# A minibinder against flavohemoprotein

Flavohemoprotein is a microbial heme enzyme that detoxifies nitric oxide.

Target sequence: MLSNETRSIIKSTVPVLEDHGVTITSAFYKNLFEAHPELLNIFNHANQAQGRQQTALAKAVYAAAVHIDDLAEIMPAIIQIAHKHVSLGVKPEHYPIVGEHLLKAMKEVLGDAATDDIIDAWAEAYSVIADAFIDMEKNMYRKTAAQENGCAGKRLDVF

The binder is a helical miniprotein of 86 residues.

Starting design: SAEEEILRKMRELMRKVEERVPSSVLEEILEMDEDVAKIALFKLQHKFSPDLQIFDDEGGPVFTVEEIVEKFRKLIRKILARRRAQ

Structure prediction before any mutation:
Amino acid sequence: MLSNETRSIIKSTVPVLEDHGVTITSAFYKNLFEAHPELLNIFNHANQAQGRQQTALAKAVYAAAVHIDDLAEIMPAIIQIAHKHVSLGVKPEHYPIVGEHLLKAMKEVLGDAATDDIIDAWAEAYSVIADAFIDMEKNMYRKTAAQENGCAGKRLDVF
Amino acid sequence: SAEEEILRKMRELMRKVEERVPSSVLEEILEMDEDVAKIALFKLQHKFSPDLQIFDDEGGPVFTVEEIVEKFRKLIRKILARRRAQ
């Protein structure tokens, strides 16, 4: 569970995320795909969305900051995102990579405003949220495999 | 209207599904629980119509995800019925 201090720091970033969220997520995606071009295969179709990924992620980060005291308020959105991640083939090992580049993008865009306290708070929050996604997605993968008659996922992928 | 646009996107996706997806896969999708069927629909959207936004990110003002999944299932049944009639 996140400490009161960590949640307070996260909430303090809400105005900055409102002003700079899309700039942060644009830097994130640019840097992520430069460092990990293999992830383009997962997100390749969404690149045609002309900024929709950057905007959607910025809204998700903003919502997490606004609702950090009670993430249950955004649980329906979180569950929907988890279903999308499973449909794209997102795996647990992708989460540390994404976290690293998200924090780097915050530092890059916010400069001196991204204090060590802010970065540490977001690293902790990201880890907690990522663990929740990983757990939900593990259950979704298991259920999907059981229902796809031994060729789960791969049959939908091959046509 | 926003409803008409989503329905148009659904028809466009399902036209491509009818052209490309075997009956055995469609029949399996009909046997899936709702949450697994959501994943299958997302996979088909990513594959055949990646630029369409059929799903709002969370309960958009037009249709819930559950409503879109049921419309998807109904269209699958229509495809299978057409194939049996041929």

The site includes the target's helical stretch from Gln80 to Leu88, a second from Met140 to Glu148, and the tail ending at Phe159. The binder's third helix lies across it, flanked by loops. All structures and outcomes here come from computation, and no affinity has been measured.

Each variant is compared with the reference, the best design so far. Mutated residues always belong to the binder, and the partners they contact belong to the target.

## Variant 1

Val21 changes to Tyr, Ala40 to Trp and Asp57 to Glu. Val21 rests on target Phe159, Ala40 grazes Leu156, and Asp57 forms a salt bridge with Lys84.

The variant is a poorer predicted binder, with no reliable pose. The two large rings may crowd the target's tail.

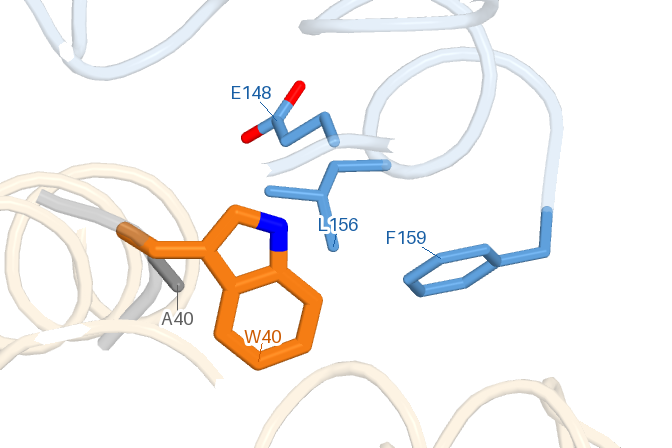
Ala40 to Trp, overlaid on the reference pose near Glu148, Leu156 and Phe159, with the old side chain gray, the new one orange and target residues blue. These views use one predicted model apiece and draw its polar contacts as dashes; a bond that most other predictions lack is treated as absent in the text.

## Variant 2

Two third-helix neighbors mutate: Lys43 to Leu and Leu44 to Met. The lysine lies against target Ser87, while the leucine brushes Phe159.

Computed binding goes down, and the binder cannot be placed with confidence. Losing a positive charge near target Glu148 is one possible cause.

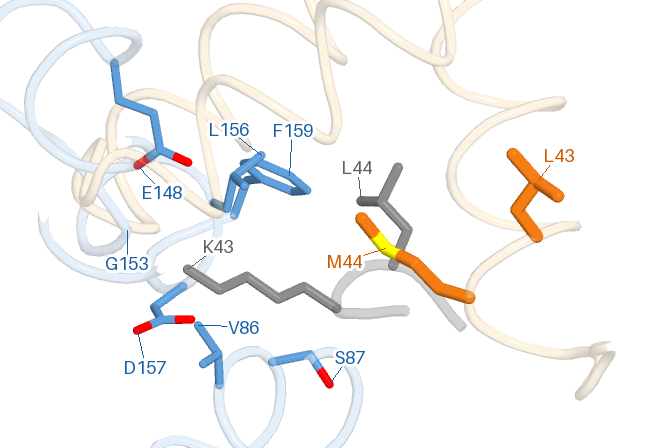
Lys43 to Leu and Leu44 to Met, overlaid on the reference pose near target Ser87, Glu148 and Phe159.

## Variant 3

Val21 changes to Thr and Lys43 to Pro, at the contacts with target Phe159 and Ser87 respectively.

This design is predicted to bind more weakly, and its pose is uncertain. Proline lacks a backbone hydrogen-bond donor and may disrupt the third helix.

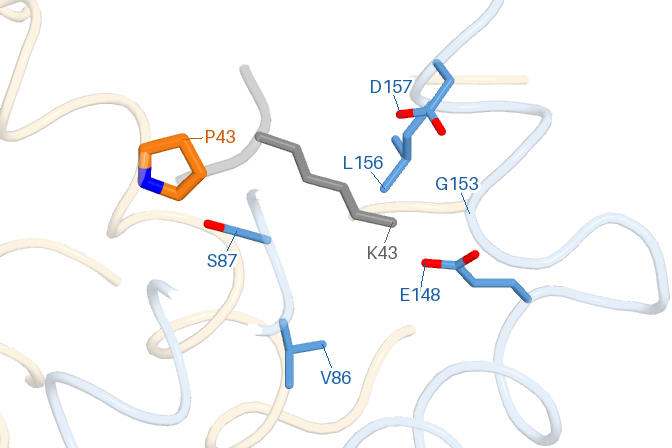
Lys43 to Pro, overlaid on the reference pose near target Ser87 and Glu148.

## Variant 4

The mutations are Val25 to Gln, Ile39 to Phe and Gln53 to Lys. Val25 touches target Arg155 and Phe159, Ile39 nestles among His83, Val86 and Ser87, and Gln53 meets Arg52.

Computed binding falls, leaving no dependable pose. Phenylalanine may fit the isoleucine's niche badly, and lysine brings positive charge toward an arginine.

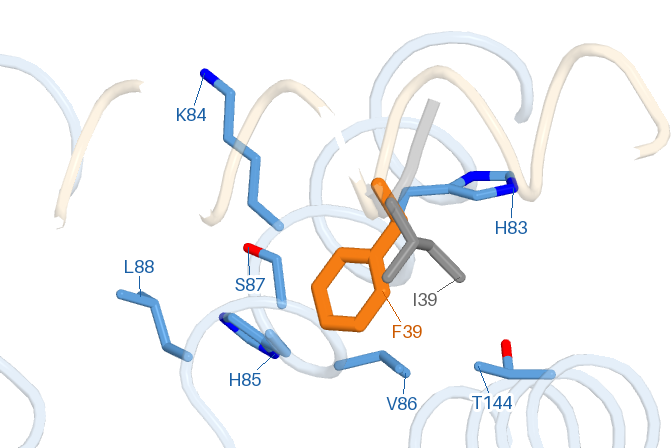
Ile39 to Phe, overlaid on the reference pose near target His83, Val86 and Ser87.

## Variant 5

Ser24 changes to Asp, Glu28 to Met and Lys38 to Glu. Ser24 hydrogen-bonds to target Arg155, Glu28 has no steady partner, and Lys38 leans on His83.

The result is a poorer predicted binder. With no credible pose, there are no contacts to explain why.

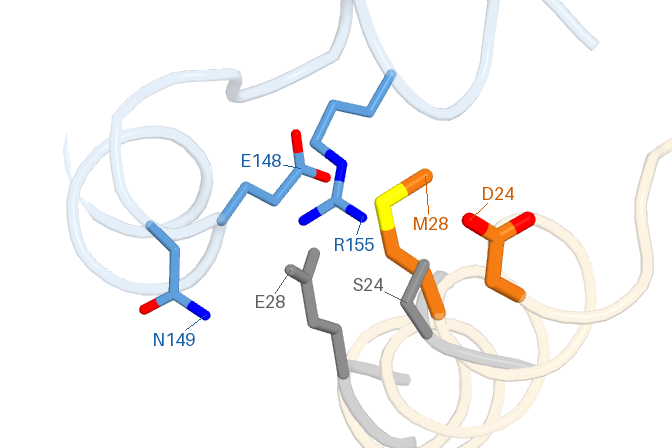
Glu28 to Met and Ser24 to Asp, overlaid on the reference pose near target Glu148 and Arg155.

## Variant 6

Here the mutations are Glu28 to Arg, Lys43 to Arg and Glu58 to Ser. Neither glutamate holds the target steadily, and Lys43 contacts Ser87.

The variant is predicted to bind far more tightly and becomes the reference. In a shifted pose, Arg28 reaches target Cys151 and Leu156, Arg43 spans Ser87 and Phe159, and Ser58 meets Lys59. Binder Asp35 and Lys38 gain hydrogen bonds to target His83 and Gln80. The arginines' reach and charge probably suit the region around target Glu148, although no mutation can be credited alone.

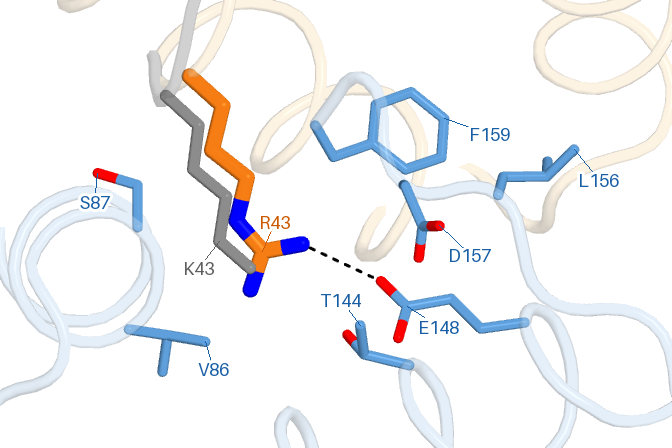
Lys43 to Arg, with target Ser87, Glu148 and Phe159.

## Variant 7

Ile29 changes to Phe, Asp51 to Arg and Phe55 to Val. Ile29 sits against target Phe159, Asp51 skims Ala46 and Arg52, and Phe55 covers Gln80.

Computed binding drops sharply, and no pose is trustworthy. Repulsion from target Arg52 or disturbed nonpolar packing could be responsible.

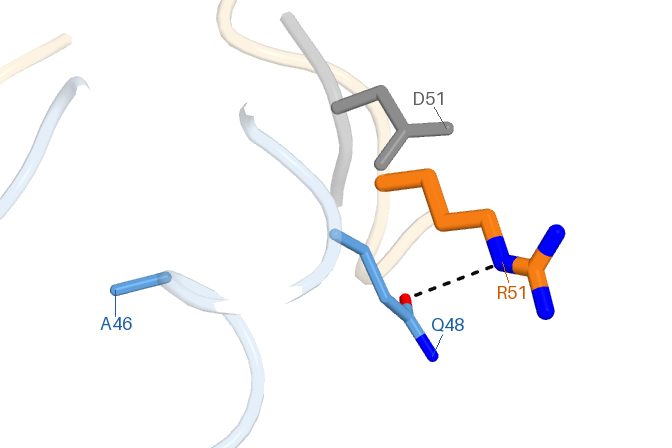
Asp51 to Arg, with target Ala46 and Gln48.

## Variant 8

The mutations are Phe42 to Tyr, Arg43 to Lys and Ser58 to Ile. Phe42 lies over target His83, Lys84 and Ser87, Arg43 touches Ser87 and Phe159, and Ser58 touches Lys59.

Computed binding is essentially unchanged, so the reference stays. All these contacts survive, while Lys43 pairs with target Glu148 and Ile58 also reaches Ala60. Either long, basic side chain seems acceptable at position 43.

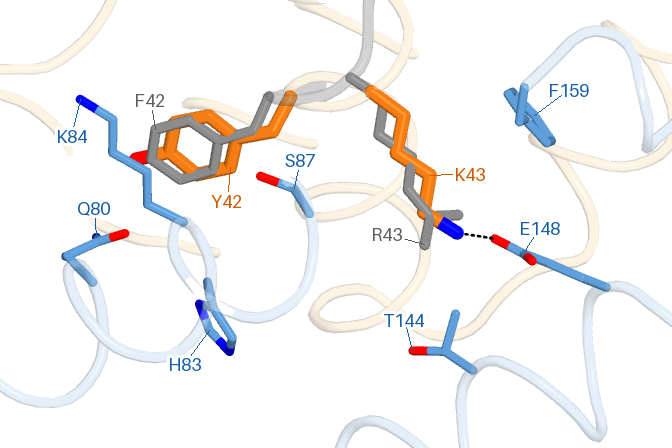
Arg43 to Lys and Phe42 to Tyr, with target His83, Lys84, Ser87 and Glu148.

## Variant 9

His46 changes to Asn and Gln53 to Glu. The histidine hydrogen-bonds to target Ser87 and touches Leu88, and the glutamine rests on Arg52.

This is a better predicted binder, and both mutations are carried forward. Asn46 hydrogen-bonds to the side chain and backbone of target Ser87. Glu53 forms a salt bridge with target Lys84 and a hydrogen bond with Asn47. A compact amide and an acid plausibly complement this polar, basic patch.

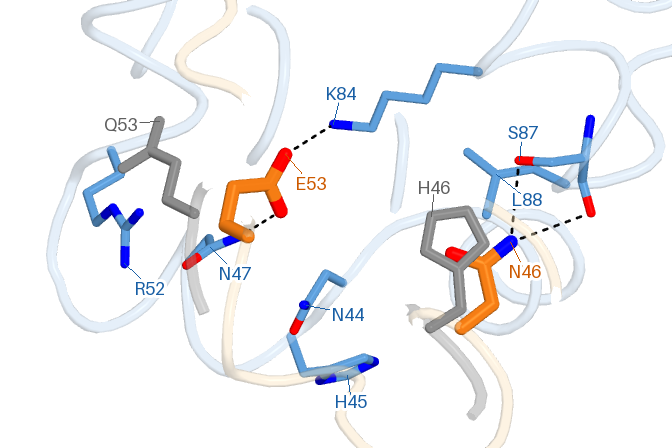
His46 to Asn and Gln53 to Glu, with target Asn47, Arg52, Lys84 and Ser87.

## Variant 10

Three amides enter: Asp35 to Asn, Lys38 to Gln and Ser58 to Gln. Asp35 bonds to target His83 and Lys143, Lys38 hydrogen-bonds to Gln80, and Ser58 contacts Lys59.

The design is predicted to bind much more weakly. Asn35 and Gln58 only graze their partners, and Gln38 keeps His83 but loses Gln80. Neutral asparagine cannot reproduce the salt bridge to Lys143, which likely contributes.

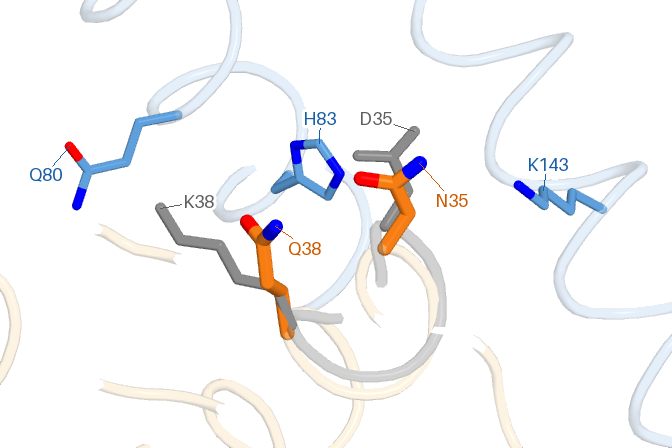
Asp35 to Asn and Lys38 to Gln, with target Gln80, His83 and Lys143.

## Variant 11

Arg28 changes to Glu, Phe48 to Ile and Asp57 to Ala. Arg28 hydrogen-bonds to the backbone of target Gln147 and touches Leu156, Phe48 brushes Val158, and Asp57 pairs with Lys84.

Computed binding goes down steeply despite new contacts: Glu28 pairs with target Arg155, Ile48 meets Phe159, and Ala57 meets Ala77 and Gln80. Glutamate cannot donate to a backbone carbonyl as arginine does, and its salt bridge may be a poor exchange.

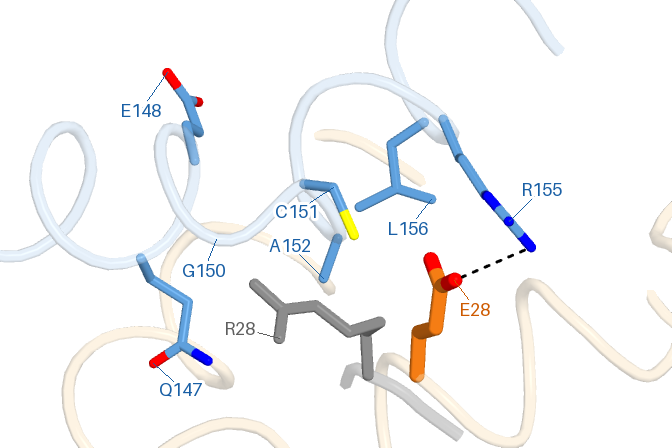
Arg28 to Glu, with target Gln147, Arg155 and Leu156.

## Variant 12

The mutations are Asp33 to His, Asp35 to Lys and Phe42 to Ser. The aspartates engage target Gln147, His83 and Lys143, and Phe42 covers His83, Lys84 and Ser87.

A far poorer predicted binder results, in a different pose. His33 and Lys35 land around target Ala123, and Ser42 has no lasting contact. Reversing the charge opposite Lys143 while removing a large nonpolar group probably undermines the original site.

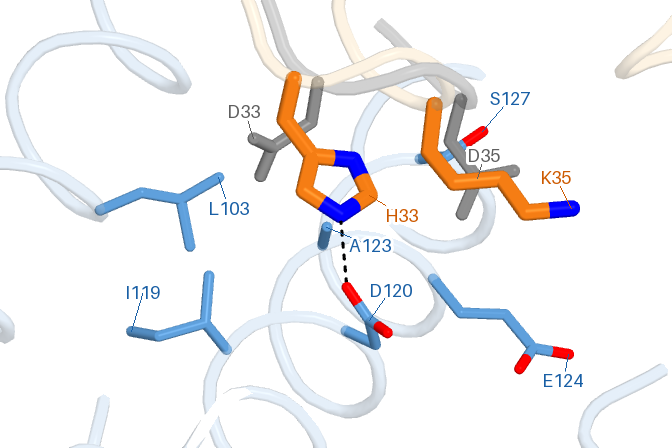
Asp33 to His and Asp35 to Lys, with the old binder overlaid on the new pose near target Asp120, Ala123 and Glu124.

## Variant 13

Phe48 changes to Leu, Asp51 to Thr and Pro61 to Arg. Phe48 and Asp51 touch the target only lightly, while Pro61 sits on Pro76 and Ala77.

Computed binding falls a long way. Thr51 engages target Ala46 and Arg52, but Leu48 and Arg61 find no steady partner. Losing proline's snug packing and its restraint on the loop is a plausible cost.

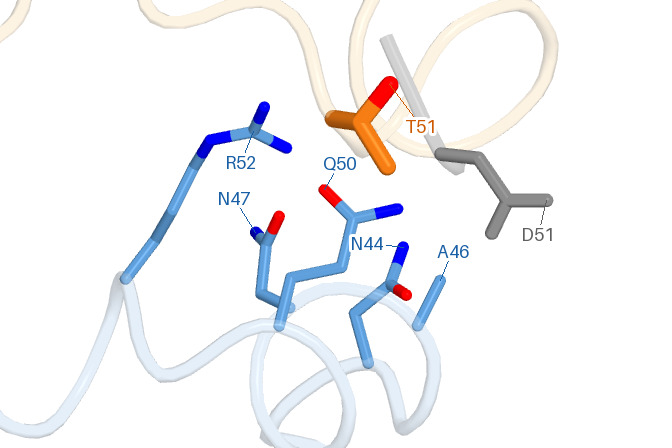
Asp51 to Thr, with target Ala46, Asn47 and Arg52.

## Variant 14

The mutations are Ile6 to Val, Phe42 to Leu and Asp57 to Pro. Ile6 has no steady target contact, Phe42 lies over His83, Lys84 and Ser87, and Asp57 pairs with Lys84.

The variant is predicted to bind more tightly and becomes the reference. Val6 stays out of the interface, Leu42 keeps the phenylalanine's partners, and Pro57 settles on target Gln80 and Ile81. Proline may stiffen the loop, while binder Glu53 still supplies an acid to Lys84.

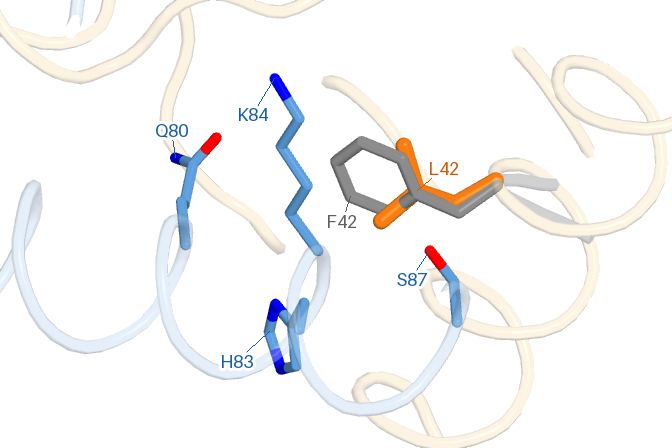
Phe42 to Leu, with target His83, Lys84 and Ser87.

## Variant 15

Val25 changes to Ile, Arg43 to Tyr and Phe48 to Met. Val25 touches target Leu156, Arg43 contacts Ser87 and Phe159 and pairs with Glu148, and Phe48 skims Val158.

This is a much poorer predicted binder. The pose shifts, Ile25 and Tyr43 engage the target's tail, and Met48 loses contact. Tail contacts apparently fail to make up for the lost hold on Ser87 and Glu148.

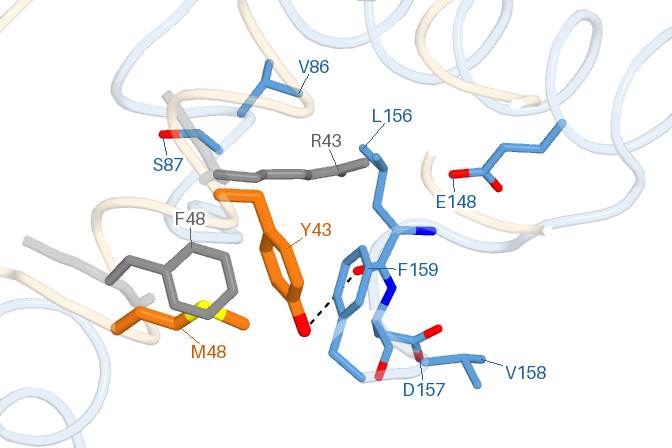
Arg43 to Tyr and Phe48 to Met, with target Ser87, Glu148 and Leu156 to Phe159.

## Variant 16

Lys38 changes to Arg and Ala40 to Pro. Lys38 hydrogen-bonds to target Gln80 and touches His83, while Ala40 has no steady partner.

Computed binding declines greatly, and the pose shifts. Arg38 bonds to His83 instead, Pro40 grazes Thr144 and Glu148, and binder Arg28 loses its hydrogen bonds to the target backbone. Proline may distort the third helix.

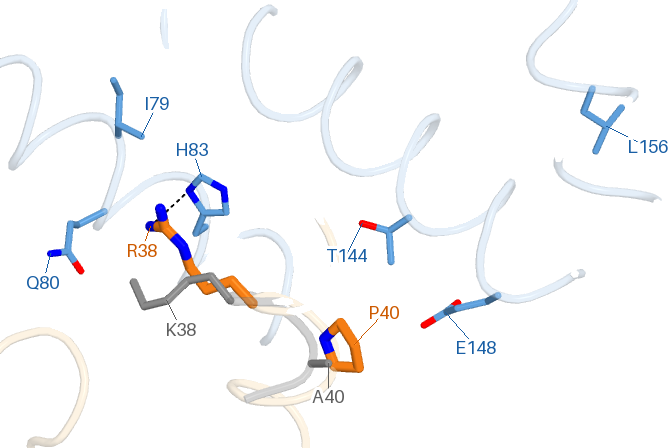
Lys38 to Arg and Ala40 to Pro, with target Gln80, His83, Thr144 and Glu148.

## Variant 17

The mutations are Glu31 to Asp, Ile39 to Ala and Asp56 to Glu. Glu31 brushes target Cys151, Ile39 fits among His83, Val86, Ser87 and Met140, and Asp56 pairs with Lys59.

The design is predicted to bind far more weakly, with no reliable pose. Since both acidic mutations preserve charge, the gap left by alanine is the likeliest explanation.

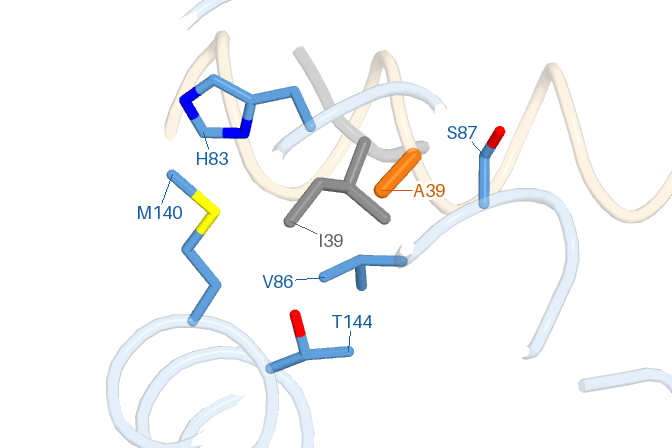
Ile39 to Ala, with target His83, Val86, Ser87 and Met140.

## What the target wants

Variant 14 is the best design, a far better predicted binder than the start, with a confidently modelled interface. It carries Val6, Arg28, Leu42, Arg43, Asn46, Glu53, Pro57 and Ser58.

Final design: SAEEEVLRKMRELMRKVEERVPSSVLERILEMDEDVAKIALLRLQNKFSPDLEIFDPSGGPVFTVEEIVEKFRKLIRKILARRRAQ

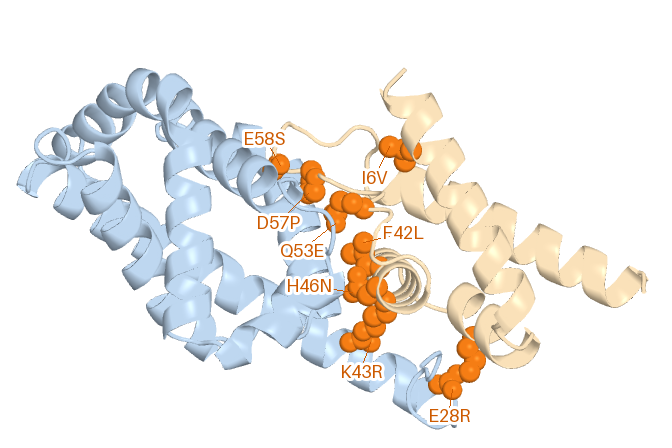
The final complex, with the target pale blue, the binder pale orange and side chains that differ from the start as orange spheres.

Because mutations arrive in groups, preferences at single positions are inferences. The predictions favor an intact third helix, with isoleucine at binder position 39 and a sizeable, largely nonpolar residue at 42 against target His83 to Ser87. They favor a long basic residue at 43 near Glu148, arginine at 28 for the target backbone, lysine at 38 for Gln80 and asparagine at 46 for Ser87.

Around this center, the favored binder has acids at 33 and 35 facing target Lys143, at 53 facing Lys84 and at 56 facing Lys59. Prolines at loop positions 57 and 61 cover the target surface from Pro76 to Ile81.

The predictions argue against proline within the third helix, resizing Ile39, shrinking position 42 to serine, and removing the charge at 28, 35, 38 or 43, even when new contacts appear in exchange.